# An antibody Fv against a Ferrimonas replication-region DNA-binding domain

The binder covered a helix near the target's N terminus, a later helical stretch and the proline-rich loop beyond it. This surface, on the replication region DNA-binding N-terminal domain from Ferrimonas, mixed aliphatic side chains with histidines, glutamines and charged residues.

Target sequence: MNQDILLALAKLHHQGHEVTLARLKGAATGRHPMPALIQAIKAYQADPQAVLAQLPLPETPPSPAPQQEDRLAQLERQVALLSARLEALEAKLR

Starting Fv: VH: EVQLVESGGGLVQPGGSLRLSCAASGFTVRNHPIHWVRQAPGKGLEWVAYISVSFGGISYADSVKGRFTISADTSKNTAYLQMNSLRAEDTAVYYCARFDYANGKYNFYWGQGTLVTVSS VL: DIQMTQSPSSLSASVGDRVTITCRASQSISSTLAWYQQKPGKAPKLLIYSASSLASGVPSRFSGSRSGTDFTLTISSLQPEDFATYYCQQYFKRPYTFGQGTKVEIK

The predicted pose of the binder on its target:
């Protein structure tokens, strides 16, 4: 499927618009033959998620989400910072 | 490994507000839509809200439109559900989830849920 | 919105029984239907996706089928760990609606 048509399908789908010929023609950059737009709509209606998966997303190496142990350390650090801030505020309220 | 962890649930009075968080790991919320689904005690599952950061798509169930706001902070890899004007019928366990196609199959990941109780 | 009509709402069965649960979609959803198992206090667990594809780690006694807008989950020989509530979900278009659930209880 043409990448411009695929991007338009993805935009319409994720923004919650019904995929119609008029909307697809308006959303796709450039001119496209009517048979290509109709075929794209048919493919989308058969399995929307499988069609949209053809769109390559930028592959950034996943930042490792903190492992559960790293998450505990992160939370402990946040608690320590909040505790220090509370102590500073309490010192000012004397 | 793909994980979703909800937080921010609790007890709130009718008319109050609460913000739920969905911390994602093993994927980015920038590239993968996040859904919120809720389940009232003893009841079935109800889809609530959706966000796609990459395409700027946001949608809500009619039951929460105008009261709930979904958002995302990609720097924290976290989605949020801001719930305002809460009602007793909003009492539920709230799940965040990822429902999308990758690697030739559908991937359905659910968090553990966070309980929201709206009661006088 | 796409309505998912699930039946029955509950059933009683014995270990070893063949159990059949159905969902009907209010319009065509192709095969974009999932089946979940849920036990009390737990998140739903995926059993079947794409109407008939078995999710990883799910026993082969679970199967799914489609006939038009009618979808069926079958448990060929019910086991003690299968007493739970089952939901269908369409993921064809948002809102991704669920059936009302079927509680499978011990007879």
């Amino acid at each position: 499927m043409n990448q411009d048509i695929l991007l338009a399908l993805a935009k319409l789908h994720h923004q919650g618009h019904e995929v119609t010929l008029a909307r697809l023609k308006g959303a796709a950059t450039g001119r496209h033959p009517m048979p290509a737009l109709i075929q794209a709509i048919k493919a989308y209606q058969a399995d929307p998620q499988a069609v949209l998966a053809q769109l390559p997303l930028p592959e950034t190496p996943p930042s490792p989400a903190p492992q559960q142990e790293d998450r505990l350390a992160q939370l402990e650090r946040q608690v320590a910072l909040l505790s220090a801030r509370l102590e500073a505020l309490e010192a000012k309220l004397r | 490994e793909v994980q979703l962890v909800e937080s921010g649930g609790g007890l709130v009075q009718p008319g109050g507000s609460l913000r739920l968080s969905c911390a994602a790991s093993g994927f980015t919320v920038r590239n993968h839509p996040i859904h919120w689904v809720r389940q009232a005690p003893g009841k079935g599952l109800e889809w609530v809200a959706y966000i796609s950061v990459s395409f700027g798509g946001i949608s809500y169930a009619d039951s929460v439109k105008g009261r709930f706001t979904i958002s995302a902070d990609t720097s924290k890899n976290t989605a949020y559900l801001q719930m305002n004007s809460l009602r007793a019928e909003d009492t539920a366990v709230y799940y965040c989830a990822r429902f999308d196609y990758a690697n030739g199959k559908y991937n359905f990941y659910w968090g553990q849920g966070t309980l929201v109780t709206v009661s006088s | 919105d796409i309505q998912m009509t699930q039946s029955p709402s509950s059933l009683s069965a014995s270990v070893g029984d063949r159990v059949t649960i159905t969902c009907r979609a209010s319009q065509s959803i192709s095969s974009t239907l999932a089946w979940y198992q849920q036990k009390p206090g737990k998140a739903p667990k995926l059993l079947i996706y794409s109407a008939s594809s078995l999710a990883s780690g799910v026993p082969s006694r679970f199967s799914g089928s489609r006939s038009g807008t009618d979808f069926t989950l079958t448990i060929s020989s019910l086991q003690p760990e299968d007493f739970a509530t089952y939901y269908c979900q369409q993921y064809f278009k948002r809102p991704y609606t669920f059936g009302q659930g079927t509680k499978v209880e011990i007879k």

All structures, and all verdicts on whether binding rose, fell or held, were computed rather than measured. Numbering runs sequentially along each chain. Each mutant was built on, and compared with, the best design so far, called the template.

## Heavy-chain S54K and Y101T

With heavy-chain S54K and Y101T, predicted binding improved greatly over the starting design. In CDR-H3, the tyrosine had lain against target Q49, A50 and A53. The smaller threonine hydrogen-bonded to the Q49 side chain and the backbone of Q49 and A53. The new CDR-H2 lysine reached target L57, where serine had made no steady contact.

The pose shifted, and heavy-chain N103 formed backbone hydrogen bonds with target A53 and L55, although some contacts elsewhere were lost. Closer backbone pairing may explain the gain, but neither mutation was tested alone. This mutant became the template.

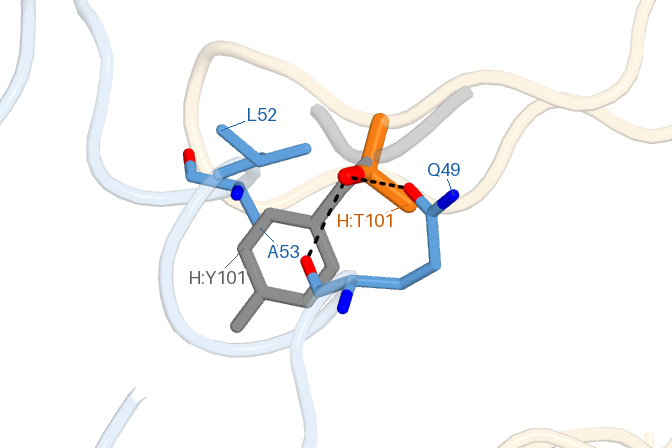
Heavy-chain Y101T beside target Q49, L52 and A53, with the old side chain gray, the new one orange and target residues blue. Throughout, dashed lines are the polar contacts of just the one model drawn; the text counts only contacts that most of the models share.

## Heavy-chain S52R and G57L, light-chain S50T

Bearing heavy-chain S52R and G57L with light-chain S50T, the binder was predicted to bind far less strongly and could not be placed reliably. Heavy-chain S52 had rested on target H14, and heavy-chain G57 had grazed H14 and Q15; the light-chain serine had no steady partner. Larger CDR-H2 side chains plausibly crowded the histidine. The template was retained.

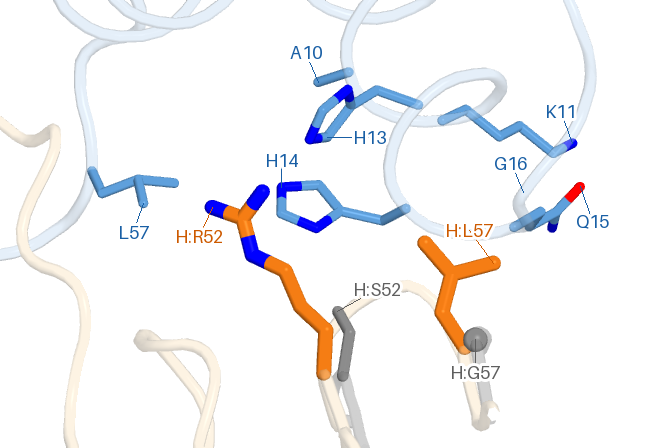
Heavy-chain G57L and S52R overlaid on the template's pose near target H13, H14 and Q15.

## Heavy-chain G57E

For heavy-chain G57E, computed affinity was much lower than the template's, and no dependable pose emerged. This lone mutation showed that a residue with almost no contact could still matter. Glycine probably supplied clearance beside target H14 and Q15, or a backbone conformation that other residues adopt poorly. It was kept.

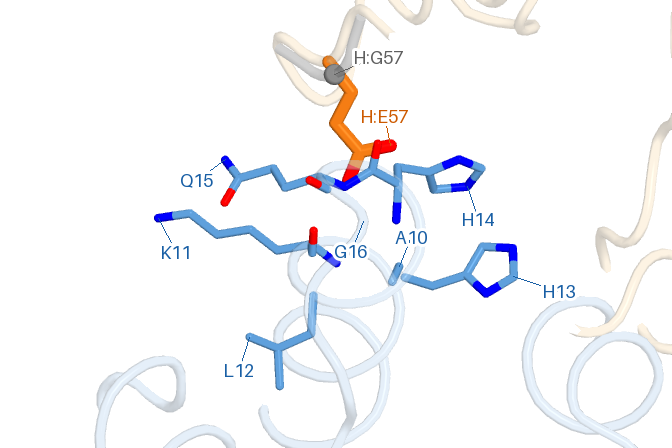
Heavy-chain G57E overlaid on the template's pose near target H14 and Q15.

## Heavy-chain G104W

Relative to the template, heavy-chain G104W improved predicted binding. Tryptophan preserved the glycine's backbone hydrogen bond to target A53 and added packing against A53 and Q54, while heavy-chain T28 gained contact with target P61. The broad indole presumably buried more surface without disturbing the backbone pairing. The mutation was carried forward.

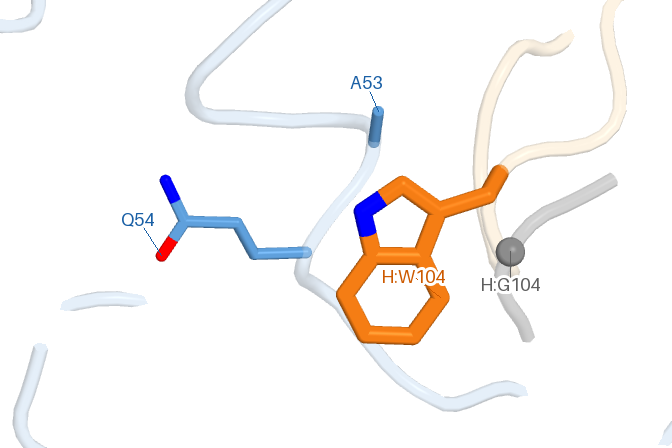
Heavy-chain G104W beside target A53 and Q54.

## Heavy-chain G26K, light-chain Y91K and R94K

Heavy-chain G26K with light-chain Y91K and R94K made the modelled hold on the target much looser, leaving no credible pose. The glycine had only brushed target E59 and T60. In CDR-L3, however, the tyrosine had lain against target Q49, and the arginine had hydrogen-bonded to the backbone of target H13 and H14. Lysine reproduces neither a ring nor a guanidinium group, though the responsible mutation was not isolated. All were discarded.

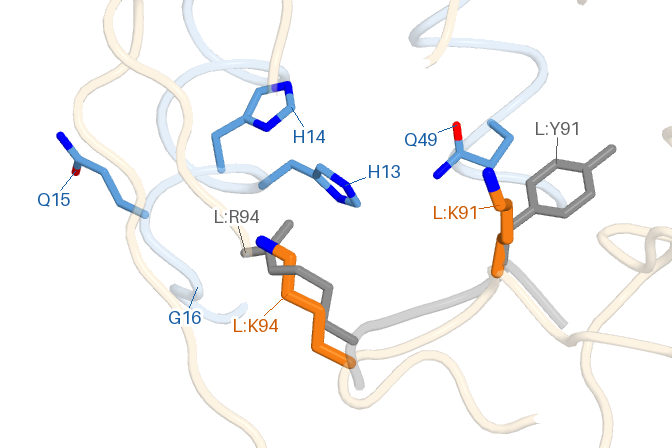
Light-chain R94K and Y91K overlaid on the template's pose near target H13, H14 and Q49.

## Heavy-chain N31Y, Y50N and G56E

The heavy-chain N31Y, Y50N and G56E mutant was expected to bind more avidly than the template. In CDR-H1, asparagine had touched target P58, whereas tyrosine covered both L57 and P58, a nonpolar patch suited to an aromatic ring. Y50N gave up a hydrogen bond and packing with target H14, and the new glutamate, like the glycine before it, only skirted target Q15. The added CDR-H1 packing may have outweighed the loss. All three entered the template.

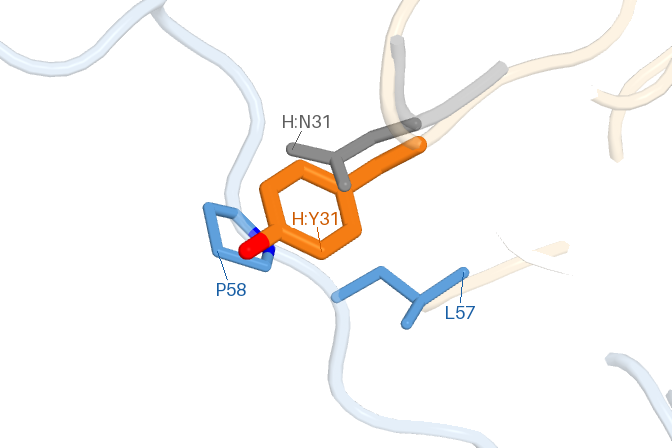
Heavy-chain N31Y beside target L57 and P58.

## Heavy-chain F27H and G57L

With heavy-chain F27H and G57L, predicted binding deteriorated sharply. The histidine made a backbone hydrogen bond to target E59, which phenylalanine had merely approached. The leucine hardly touched target H14, yet heavy-chain S52 lost its packing there and heavy-chain F55 left target L7 and L55. This again suggested that CDR-H2 needed its glycine to seat properly. The template stood.

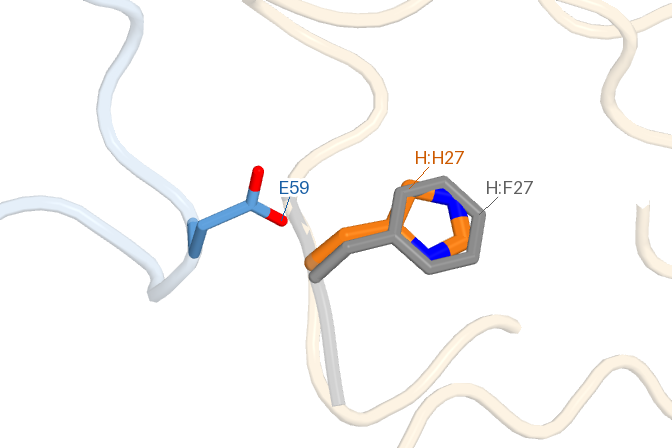
Heavy-chain F27H beside target E59.

## Heavy-chain F27I, P33A and S52A

Bearing heavy-chain F27I, P33A and S52A, the binder was predicted to bind far less strongly. The mutated positions kept much the same contacts, including packing of heavy-chain residue 52 on target H14, so these explained little. Elsewhere, heavy-chain T28 lost its backbone bond to target E59, and heavy-chain F55 lost target L7. Altered loop shape was a possible cause. The mutant was dropped.

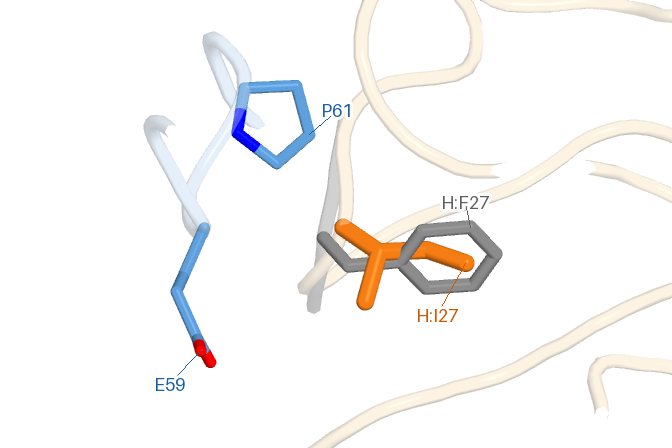
Heavy-chain F27I beside target E59 and P61.

## Heavy-chain P33T and F55W, light-chain R94K

For heavy-chain P33T and F55W with light-chain R94K, computed affinity was much lower. Tryptophan touched the same target residues as phenylalanine (L7, A10, K11, H14 and L55), and threonine remained as marginal as proline. Lysine lost the arginine's hydrogen bonds to the backbone of target H13 and H14. The pose shifted, and CDR-H1 lost contacts along target L57 to E59, perhaps because the larger ring displaced the binder. None of the mutations was kept.

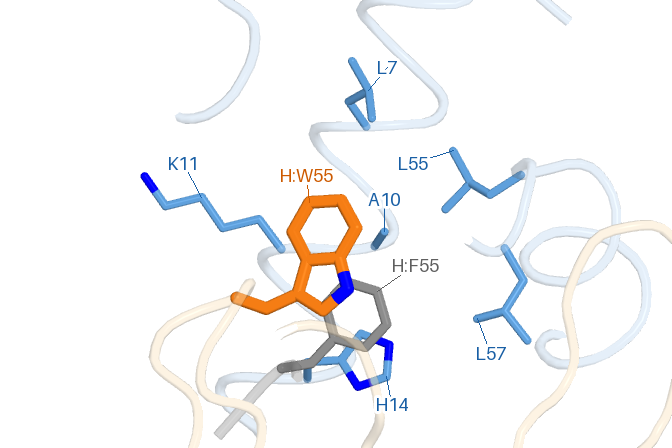
Heavy-chain F55W among target L7, A10, K11, H14, L55 and L57.

## Heavy-chain G57R and R98Y

Relative to the template, heavy-chain G57R and R98Y greatly weakened predicted binding and left the pose unresolved. The first put a long side chain in place of the glycine near target H14 and Q15. The second removed the charge that had formed a salt bridge with target E59. Either could have contributed, and the template was unchanged.

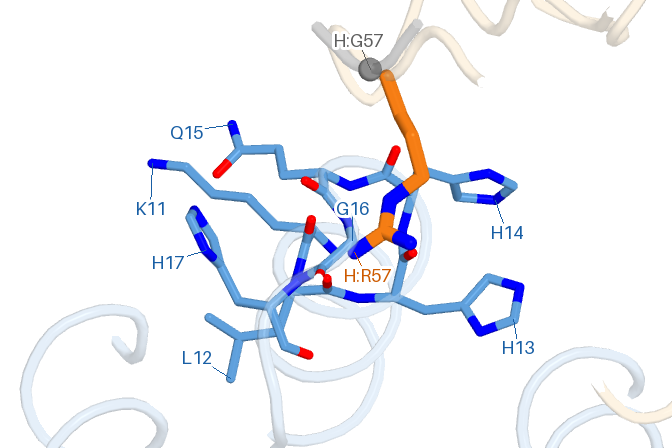
Heavy-chain G57R overlaid on the template's pose near target H14, Q15 and G16.

## Heavy-chain Y31R and R98S, light-chain R94L

Heavy-chain Y31R and R98S with light-chain R94L loosened the modelled hold considerably. R98S removed a salt bridge to target E59; Y31R supplied another but surrendered packing on target L57 and P58. The leucine traded arginine's hydrogen bonds for packing on target H14 and G16. As the pose shifted, heavy-chain H32 also lost target L57 and P58. A relocated charge apparently could not replace close contact with this loop, and the mutant was set aside.

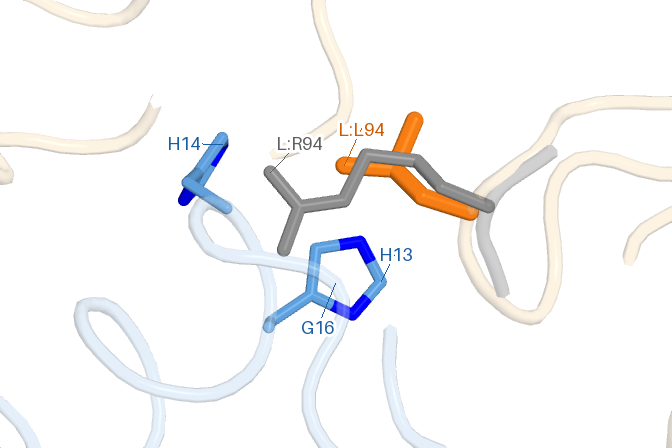
Light-chain R94L beside target H13, H14 and G16.

## Heavy-chain W104G, light-chain T32S and R94L

The mutant combining heavy-chain W104G with light-chain T32S and R94L was expected to bind more avidly than the template. Glycine gave up the indole's packing but kept the backbone bond to target A53. Serine only grazed target Q49, against which threonine had packed. Leucine again lay on target H14 and G16 in place of arginine's hydrogen bonds.

Heavy-chain E56 gained a salt bridge to target K11, and heavy-chain P33 and Y106 settled against target H14 and Q49, respectively, although light-chain S30 and Y96 lost hydrogen bonds. The leucine's appearance in both a weaker and a stronger mutant suggested that context mattered. This combination became the template.

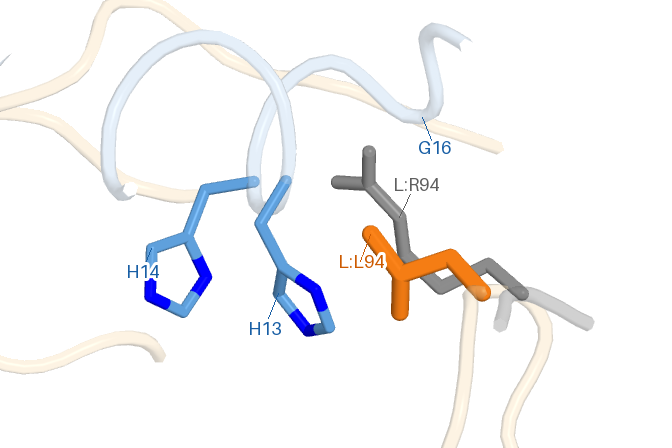
Light-chain R94L next to target H13, H14 and G16.

## Heavy-chain S52F and light-chain Y96L

With heavy-chain S52F and light-chain Y96L, predicted binding deteriorated. Phenylalanine packed on target H14 as serine had, but heavy-chain P33 lost its contact there. Leucine could not make the tyrosine's hydrogen bond to target H13, and the salt bridge from heavy-chain R98 to target E59 also disappeared. Extra bulk apparently did not repay the lost polar contacts. The template was retained.

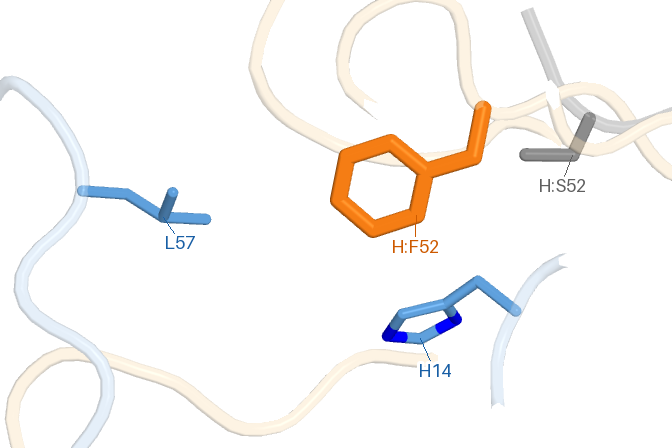
Heavy-chain S52F beside target H14 and L57.

## Light-chain Y91N

Bearing light-chain Y91N, the binder was predicted to bind with about the same strength. Asparagine kept both the backbone hydrogen bond and the packing with target Q49, suggesting that the ring was dispensable. Heavy-chain K105 replaced heavy-chain R98 as the salt-bridge partner of target E59. The mutation was not carried forward.

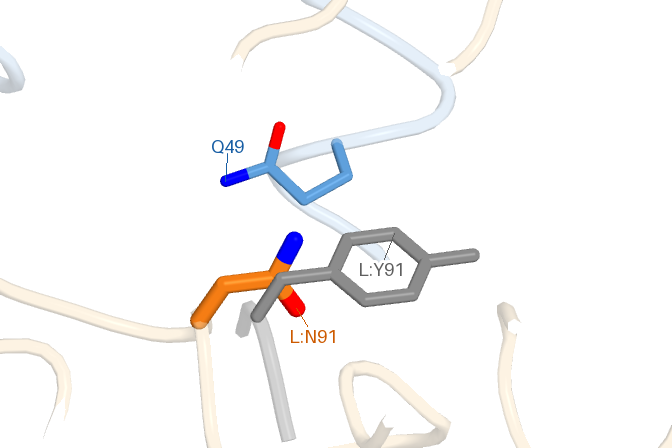
Light-chain Y91N beside target Q49.

## Heavy-chain Y31M and N103L, light-chain Y91Q

For heavy-chain Y31M and N103L with light-chain Y91Q, computed affinity was lower. Heavy-chain N103 had hydrogen-bonded to target A53, L55, L57 and E59, whereas leucine only packed on target P56. Methionine kept target P58 but lost L57, and glutamine preserved the tyrosine's contacts with target Q49. Loss of the asparagine's polar network was the likeliest cause, though it was not tested alone. The template stayed.

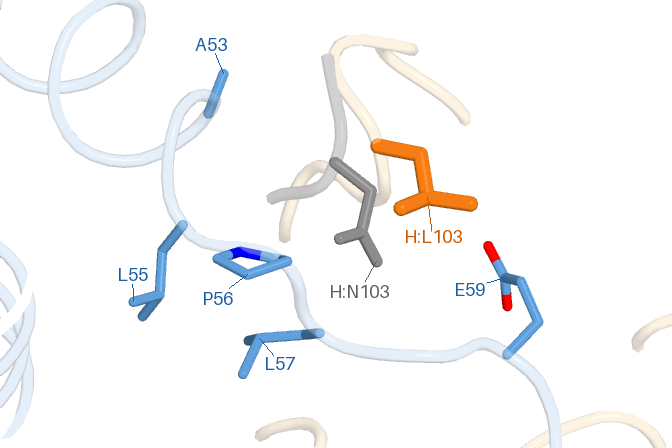
Heavy-chain N103L beside target A53, L55, P56, L57 and E59.

## Heavy-chain P33N and N50Y

Relative to the template, heavy-chain P33N and N50Y weakened predicted binding. The restored tyrosine regained its hydrogen bond and packing with target H14. However, asparagine lacked the proline's packing on H14, heavy-chain S52 lost that contact too, and the salt bridge from heavy-chain E56 to target K11 broke. Recovering one partner for the histidine apparently did not offset losing others. The mutant was not adopted.

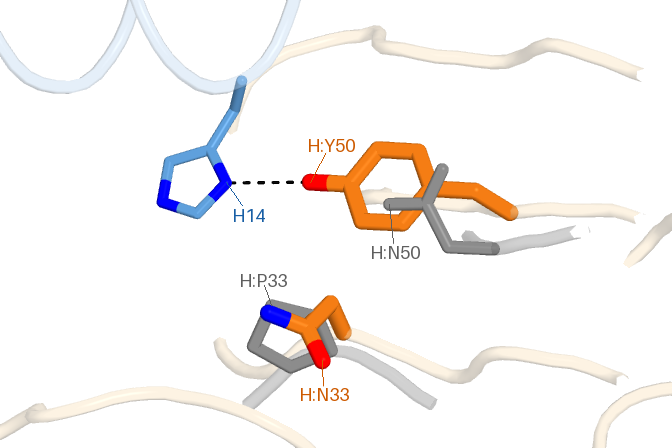
Heavy-chain N50Y and P33N beside target H14.

## What the predictions favored

The best design carried heavy-chain N31Y, Y50N, S54K, G56E and Y101T with light-chain T32S and R94L. It was predicted to bind far better than the starting Fv, with a confidently modelled interface.

Final Fv: VH: EVQLVESGGGLVQPGGSLRLSCAASGFTVRYHPIHWVRQAPGKGLEWVANISVKFEGISYADSVKGRFTISADTSKNTAYLQMNSLRAEDTAVYYCARFDTANGKYNFYWGQGTLVTVSS VL: DIQMTQSPSSLSASVGDRVTITCRASQSISSSLAWYQQKPGKAPKLLIYSASSLASGVPSRFSGSRSGTDFTLTISSLQPEDFATYYCQQYFKLPYTFGQGTKVEIK

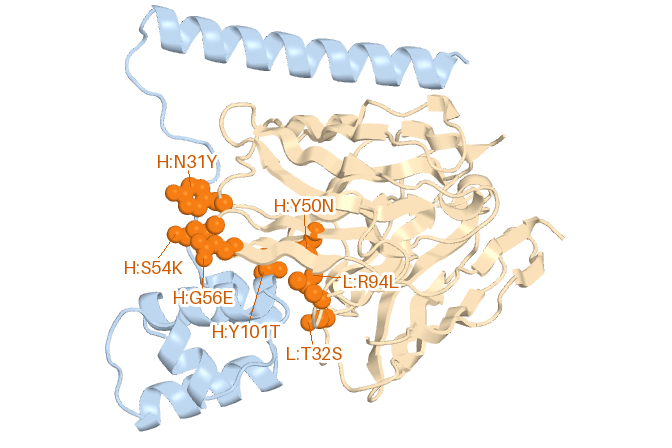
The final complex, with the target pale blue, the binder pale orange and side chains that differ from the start as orange spheres.

Along target Q49 to E59, the predictions favored compact hydrogen-bonding residues in CDR-H3, namely threonine at heavy-chain 101 and asparagine at 103. Heavy-chain 104 bonded through its backbone and accommodated glycine or tryptophan. Tyrosine at heavy-chain 31 covered target L57 and P58, while light-chain 91 met target Q49 about equally well with tyrosine or asparagine.

On the N-terminal helix, heavy-chain F55 provided aromatic packing against target L7, A10, K11 and H14. Heavy-chain P33 and S52 and light-chain L94 surrounded target H14 with modestly sized side chains, and light-chain Y96 hydrogen-bonded to target H13. Complementary charges paired heavy-chain E56 with target K11, heavy-chain R98 with target E59, and light-chain K93 with target E18.

The clearest change to avoid was replacing heavy-chain G57, since every mutant that did so was predicted to bind far worse. Replacements at heavy-chain F27, P33, S52 and R98 were also disfavored, though only ever tested alongside other mutations.